The target, a class I SAM-dependent methyltransferase from Chloroflexota, poses a problem of mixed chemistry. Its site is largely helical, with leucines, isoleucines and a tryptophan lying among charged and polar groups. A binder must cover the nonpolar surface without stranding polar atoms away from water, and still hold its own fold.

Target sequence: MITNQRIRLYEQTTLFDRVGEAIRPGGMALTDHALNLCDLPSGSRLLDVGCGPGAAMAYLSDHYDYQVFGCDPSAQLLQTAYHHGVRSVVRAIGEQLPFASAKLDAIMTECSLSVMQNAEIALQEFARILRPDGYLILNDFYVRNPAGMAAMRCLPVDSCLGGALPQTDIIRRIERHGFRVMVWEDHTDALLIFTAQLIWRHGSMQKFWCRASSHADPMQVQTAIAQAKPGYFLLIAQKGGRDG

Starting minibinder: MKFFKRLIELIKELDKIGGKKSAIKAFRFFKRIAEEFPDYMDEDEAEEFEEELEEHFKNVAEFFPEYFSKADK

All structures here, and all verdicts on whether a change strengthens, weakens or maintains binding, come from computation rather than measurement. Each step modifies the current lead, the best design so far, and its changes are kept only if it becomes the new lead. Changes are always in the binder. Residues numbered above 73 belong to the target, and lower numbers are the binder's unless marked otherwise.

## Step 1: Positions 14, 22 and 37

L14, on the binder's first helix, rests against W200. On the second helix, S22 has no lasting contact and F37 covers L192, T195 and A196. What do L14->M, S22->Y and F37->L do together?

Result: The predicted gain is large, and this becomes the current lead. M14 reaches the target's R18, V19, Q197 and W200, Y22 lies against W200, and D15 gains a hydrogen bond to it. L37 keeps only T195, while I33 picks up I199. Fuller enclosure of the tryptophan may explain the gain, though no change is tested alone.

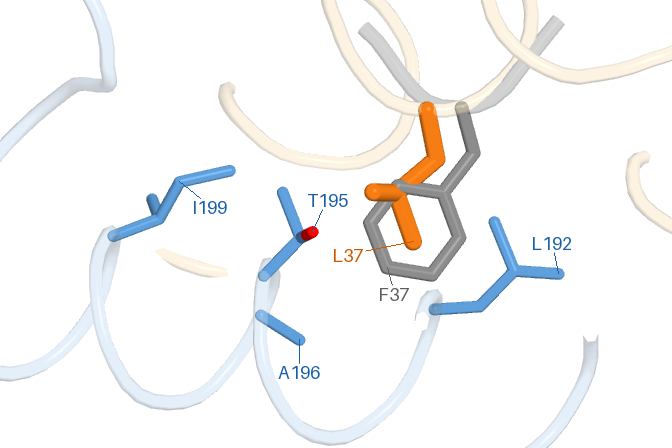
F37->L near target L192, T195, A196 and I199, with the old side chain gray, the new one orange and target residues blue. Here and below, any dashes link polar atoms that lie close in one sampled model; the text goes by what most predictions agree on, which may be fewer bonds.

## Step 2: Position 13

E13, on the first helix, has no steady partner on the target. Does reversing its charge with E13->K matter?

Result: Predicted affinity rises, and K13 joins the current lead. It makes no steady contact either, so the interface contacts leave the gain unexplained.

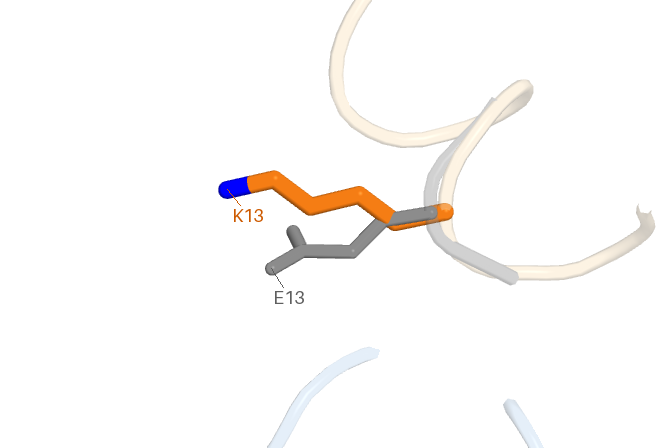
E13->K, with no target residue close enough to draw.

## Step 3: Position 42

D42, in the loop after the second helix, only grazes K229. What follows from neutralizing it with D42->N?

Result: The predicted loss is large, and the binder can no longer be placed with confidence. So faint a contact hardly accounts for this. D42 stays.

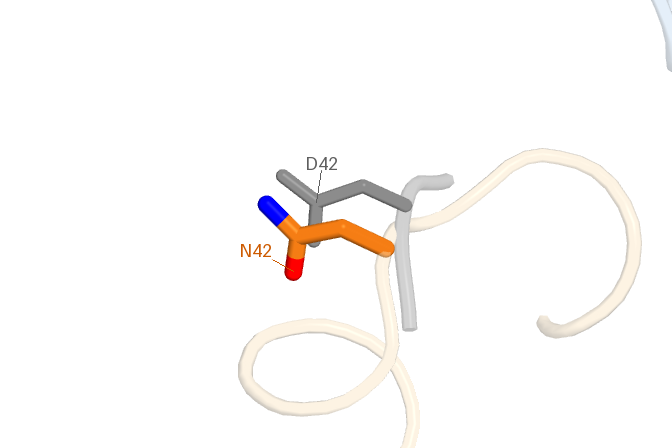
D42->N overlaid on the earlier design's pose, with no target residue near enough to show.

## Step 4: Position 37

L37 lies against T195. How does the polar ring introduced by L37->H fare?

Result: The modelled interaction gets much weaker, with no reliable pose. Histidine may lack hydrogen-bond partners at a spot that has accommodated nonpolar phenylalanine and leucine.

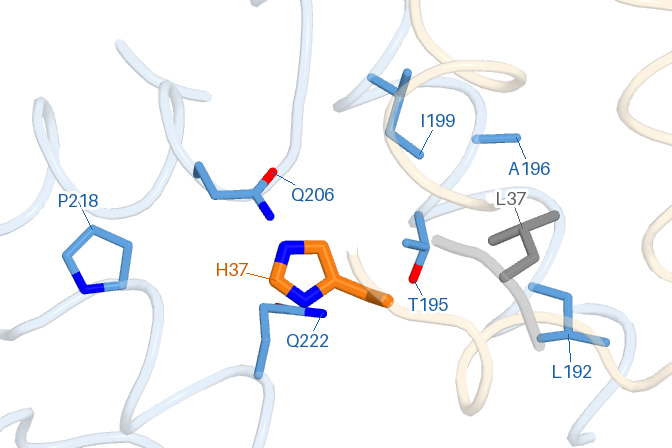
L37->H overlaid on the earlier pose, near target L192, T195, A196 and I199.

## Step 5: Positions 22, 32 and 36

Along the second helix, Y22 touches W200, R32 touches I199 and S204, and E36 meets I199, S204 and M205, hydrogen-bonding to the M205 backbone. What comes of Y22->A, R32->E and E36->Q?

Result: Predicted affinity falls sharply. A22 no longer reaches W200, Q36 loses S204 and the hydrogen bond, and D39 loses its bond to Q222. E32 retains arginine's partners. Less cover on the tryptophan and fewer polar links could both contribute.

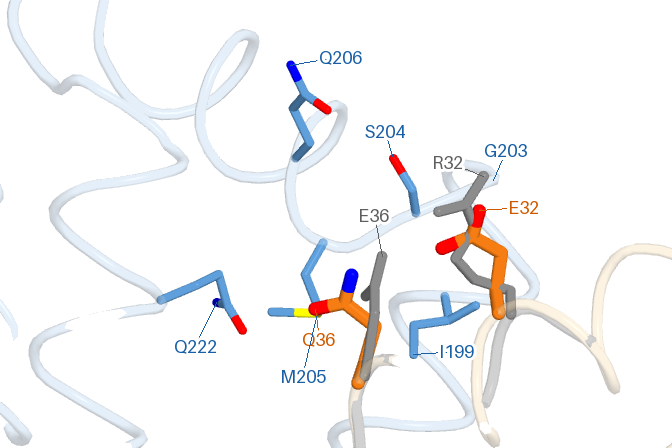
E36->Q and R32->E beside target I199, S204, M205 and Q222.

## Step 6: Positions 29, 39 and 45

F29 spans A196, I199 and W200. D39 touches A226 and hydrogen-bonds to Q222 and, through its backbone, to K229. E45, on the third helix, forms a salt bridge with R144. What is the effect of F29->W, D39->N and E45->K?

Result: Predicted affinity is lower. W29 adds a hydrogen bond to the A196 backbone, but N39 drops Q222 and K45 leaves R144, which pairs with D42 instead. R6 also slips off I193. The new links apparently fail to repay those lost.

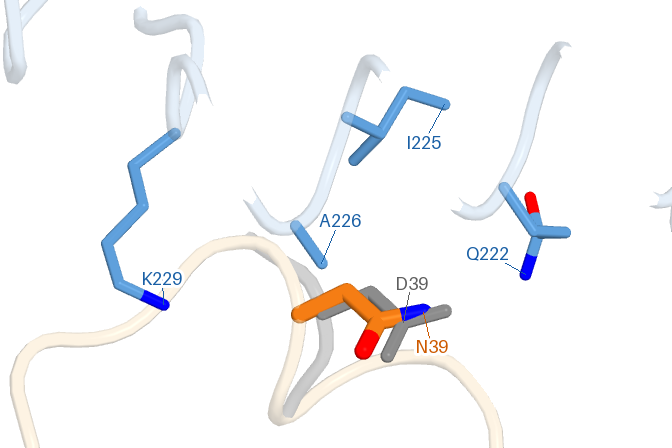
D39->N among target Q222, I225, A226 and K229.

## Step 7: Positions 11, 25 and 40

I11 touches Q197 and W200, while K25 lies along W200 and hydrogen-bonds to its backbone. Y40 contacts L191, L192, T195, I225 and P230, with a backbone bond to R144. How does the design respond to I11->W, K25->W and Y40->T?

Result: There is a large predicted loss, and the pose becomes uncertain. Two more tryptophans might crowd W200, and threonine may underfill tyrosine's space, but these effects cannot be separated.

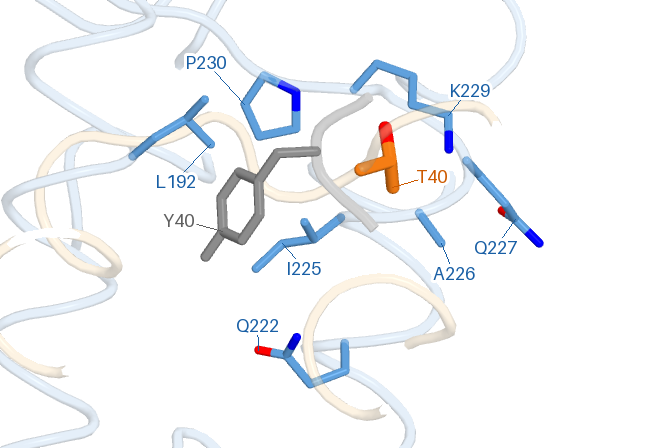
Y40->T overlaid on the earlier pose, near target L192, I225, K229 and P230.

## Step 8: Position 36

E36 touches I199 and S204 and hydrogen-bonds to the backbone of M205. What does E36->R do by itself?

Result: Predicted affinity drops steeply, and no trustworthy pose emerges. Glutamate can accept a hydrogen bond from a backbone NH, whereas arginine is longer, positive and a donor, so it probably cannot fill that role.

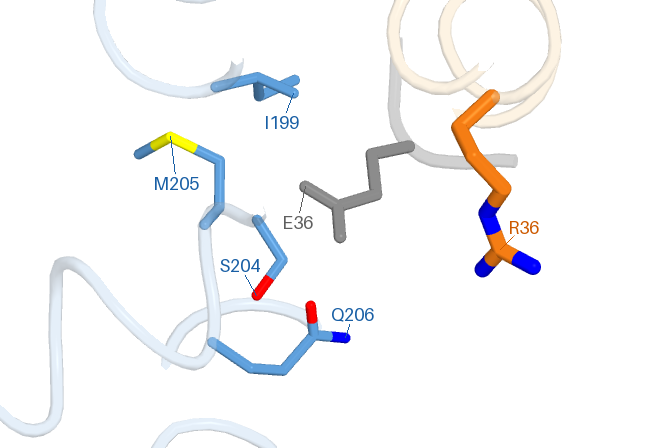
E36->R overlaid on the earlier pose, beside target I199, S204, M205 and Q206.

## Step 9: Positions 7, 38, 39 and 41

L7 touches A196, P38 brushes K229, and D39 engages Q222, A226 and K229. M41 touches L192 and bonds to K229 through its backbone. What happens with L7->F, P38->W, D39->F and M41->E?

Result: The modelled interaction gets far weaker, with no convincing placement. Added bulk, a charge beside L192, or a backbone reshaped by removing proline could each be responsible.

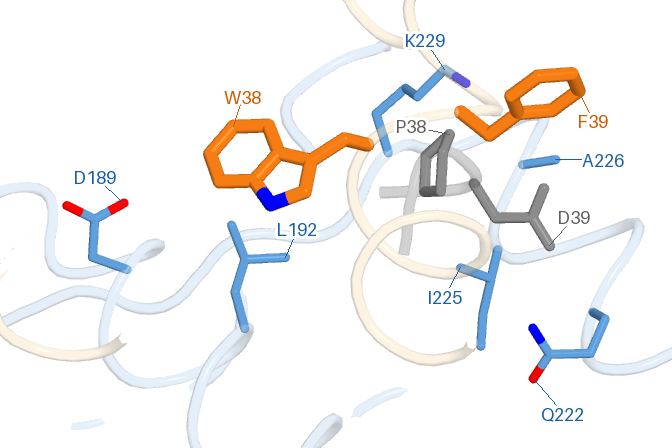
D39->F and P38->W overlaid on the earlier pose, near target L192, Q222, A226 and K229.

## Step 10: Position 40

Y40, at the end of the second helix, sits among L191, L192, T195, I225 and P230. What does Y40->I do here?

Result: Predicted affinity falls. I40 keeps four of those partners and the backbone bond to R144, but misses T195. D39 loses its Q222 bond, while I33 gains A196. Nonpolar character alone seems insufficient without tyrosine's reach.

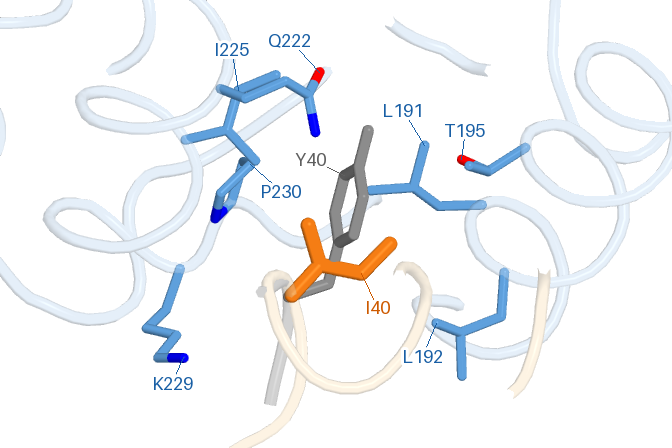
Y40->I among target L191, L192, T195, I225 and P230.

## Step 11: Positions 22, 33, 39 and 45

Y22 rests on W200 and I33 on I199, D39 bonds to Q222 and K229, and E45 pairs with R144. How do Y22->E, I33->F, D39->L and E45->L fare together?

Result: The predicted loss is large, and the model settles on no dependable pose. Swapping a ring for a charge beside W200, crowding I199 and removing the salt bridge are all possible causes. No single change can be blamed.

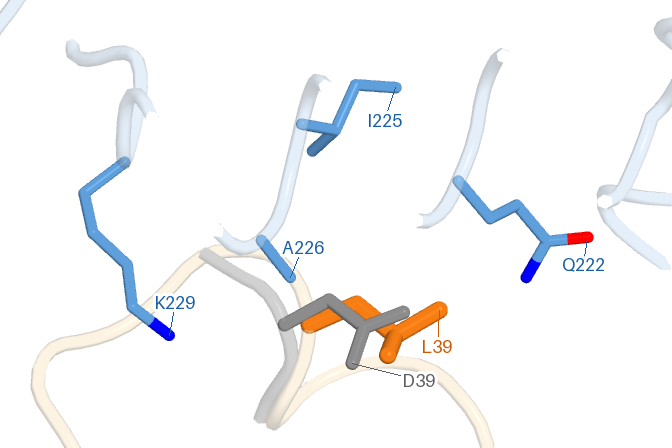
D39->L near target Q222, I225, A226 and K229.

## Step 12: Position 6

R6, on the first helix, lies against I193. What does shortening it with R6->A do?

Result: The modelled interaction gets weaker. A6 still touches I193, but M14 loses the target's V19 and Q197, and D15 packs less against W200. Arginine's long side chain may help seat the whole helix.

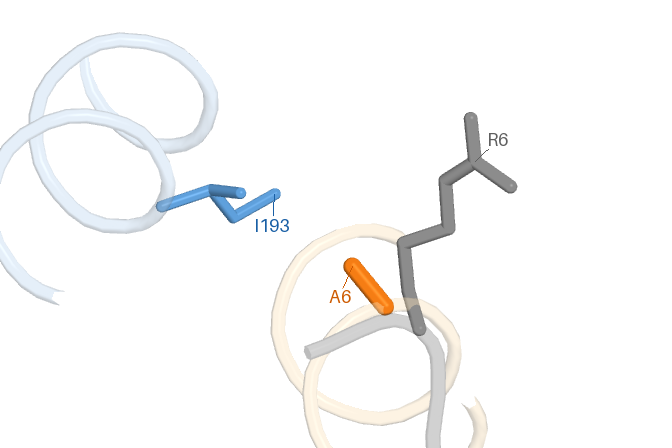
R6->A beside target I193.

## Step 13: Positions 10, 32, 39 and 42

L10 skims I193 and Q197, R32 touches I199 and S204, D39 engages Q222, A226 and K229, and D42 grazes K229. What is the outcome of L10->Q, R32->Q, D39->L and D42->N?

Result: Predicted affinity is higher, and all four enter the current lead. Q10 settles on I193, Q32 keeps arginine's partners, L39 trades the Q222 hydrogen bond for packing, and N42 still only brushes K229. F3 now reaches D189 and R6 forms a salt bridge with it, although E36 loses S204 and M41 loses L192.

A better-seated first helix may be the reason, but the credit belongs to the set. D42->N alone gave a large predicted loss, so its effect evidently depends on context.

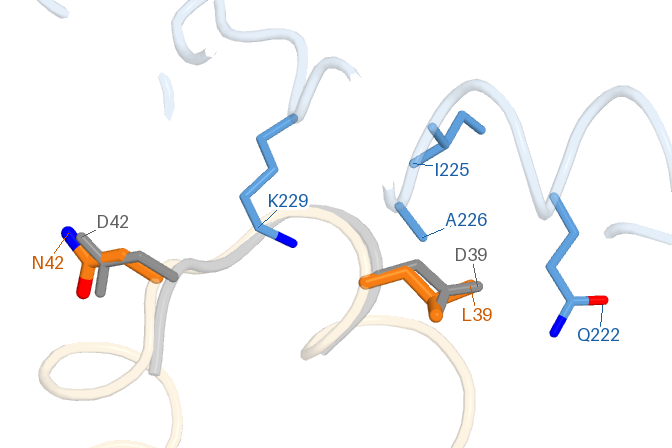
D39->L and D42->N, with target Q222, I225, A226 and K229.

## Step 14: Position 54

E54, on the third helix, makes no lasting target contact. Does E54->D make a difference?

Result: Predicted affinity is essentially unchanged, and E54 stays. Aspartate keeps the charge and likewise has no steady partner, which probably explains the indifference.

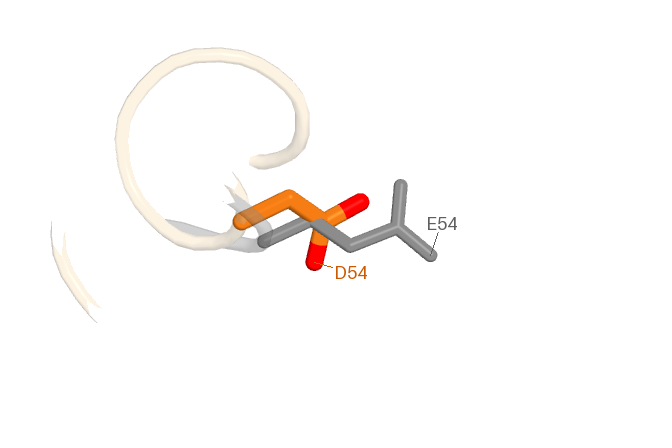
E54->D, with no target residue within drawing range.

## Step 15: Positions 3, 11, 36 and 37

F3 covers D189, L192 and I193, and I11 covers A196, Q197 and W200. E36 bonds to M205, and L37 touches T195. What do F3->Y, I11->L, E36->G and L37->V bring?

Result: Predicted affinity is much lower, with the binder's placement in doubt. Glycine removes the hydrogen-bonding side chain, and both glycine and valine tend to destabilize helices. The first-helix changes may also contribute.

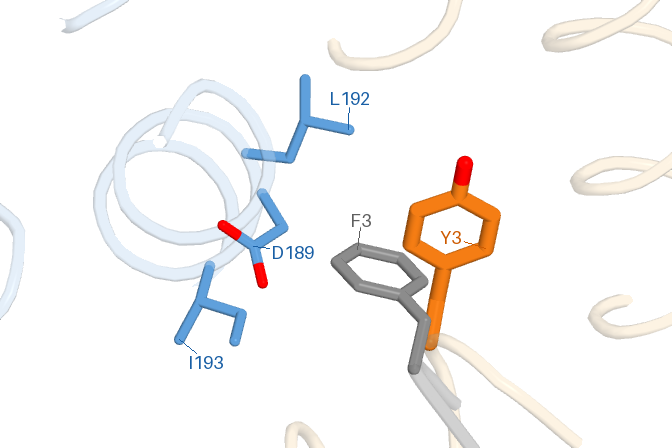
F3->Y near target D189, L192 and I193.

## Step 16: Positions 11, 32, 40 and 45

I11 meets A196, Q197 and W200, Q32 meets I199 and S204, Y40 stretches from L191 to P230, and E45 pairs with R144. What follows from I11->T, Q32->N, Y40->M and E45->D?

Result: A large predicted loss follows. T11 keeps only W200, N32 exchanges its packing for a bond to the G203 backbone, M40 misses I225 and P230, and D45 loses the salt bridge. Every replacement is smaller, suggesting a shared shortfall in reach.

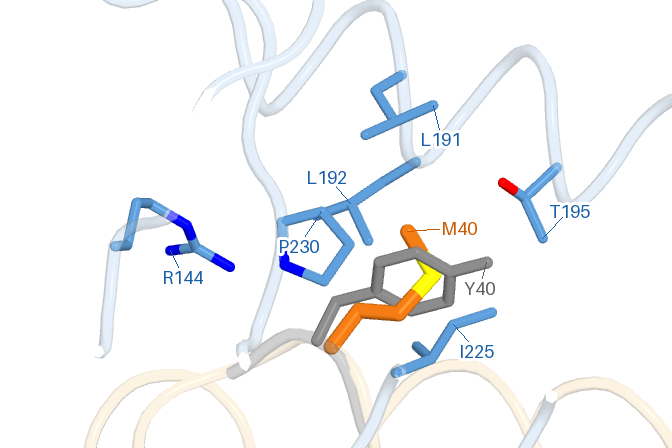
Y40->M with target R144, L191, L192, T195, I225 and P230.

## Step 17: Positions 10, 14 and 36

Q10 touches I193, M14 touches the target's V19, Q197 and W200, and E36 meets I199 and M205. What happens when Q10->L and M14->L restore two starting residues alongside E36->D?

Result: Predicted affinity falls a long way. L10 makes only glancing contact, and L14 leaves Q197 and W200, touching the target's V19 and G20. F3 loses D189 and I11 loses Q197. D36 keeps the M205 bond and adds one to Q222, so a loosened first helix is the likelier, though unproven, cause.

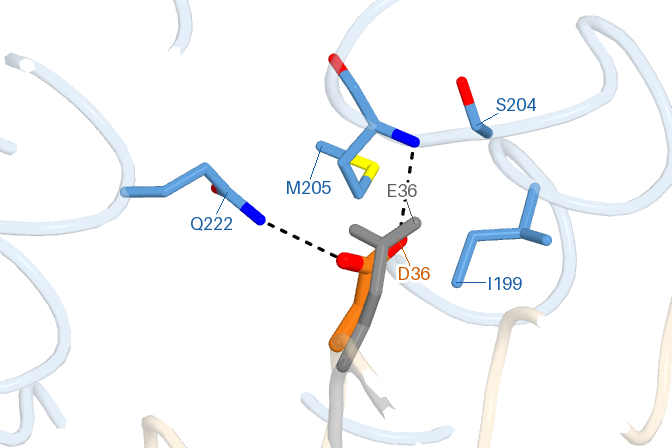
E36->D beside target I199, S204, M205 and Q222.

## What this target wants

The best design is the lead from step 13, with a confidently modelled interface and a large predicted gain over the start. It carries L10->Q, E13->K, L14->M, S22->Y, R32->Q, F37->L, D39->L and D42->N.

Final sequence: MKFFKRLIEQIKKMDKIGGKKYAIKAFRFFKQIAEELPLYMNEDEAEEFEEELEEHFKNVAEFFPEYFSKADK

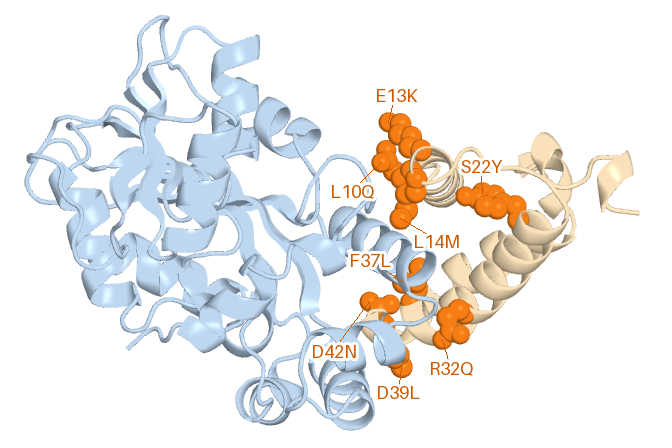
The final complex, with the target pale blue, the binder pale orange and side chains that differ from the start as orange spheres.

The predictions favor two binder helices covering the target's stretch from D189 to W200. Around W200, they favor nonpolar and aromatic surface from I11, M14, Y22 and F29, edged by hydrogen bonds from D15 and K25. F3, L7, I33 and L37 extend the nonpolar cover, and Q10 and Q32 supply neutral polar packing. Much of this evidence comes from grouped changes or modelled contacts alone.

Single changes give firmer guidance. The predictions prefer a long arginine at 6, which lies on I193 and pairs with D189, an acceptor such as glutamate at 36 for the M205 backbone, and a nonpolar residue at 37. At 40 they prefer tyrosine, spanning L191, L192, T195, I225 and P230. Lysine at 13 is favored without any steady contact. Backbone bonds from positions 39 to 41 and the E45 salt bridge with R144 complete the interface.

The predictions argue against arginine at 36, histidine at 37 and smaller residues at 6 or 40, and more tentatively against uncovering W200 or shortening E45. Neutralizing position 42 is favored only in combination with other changes.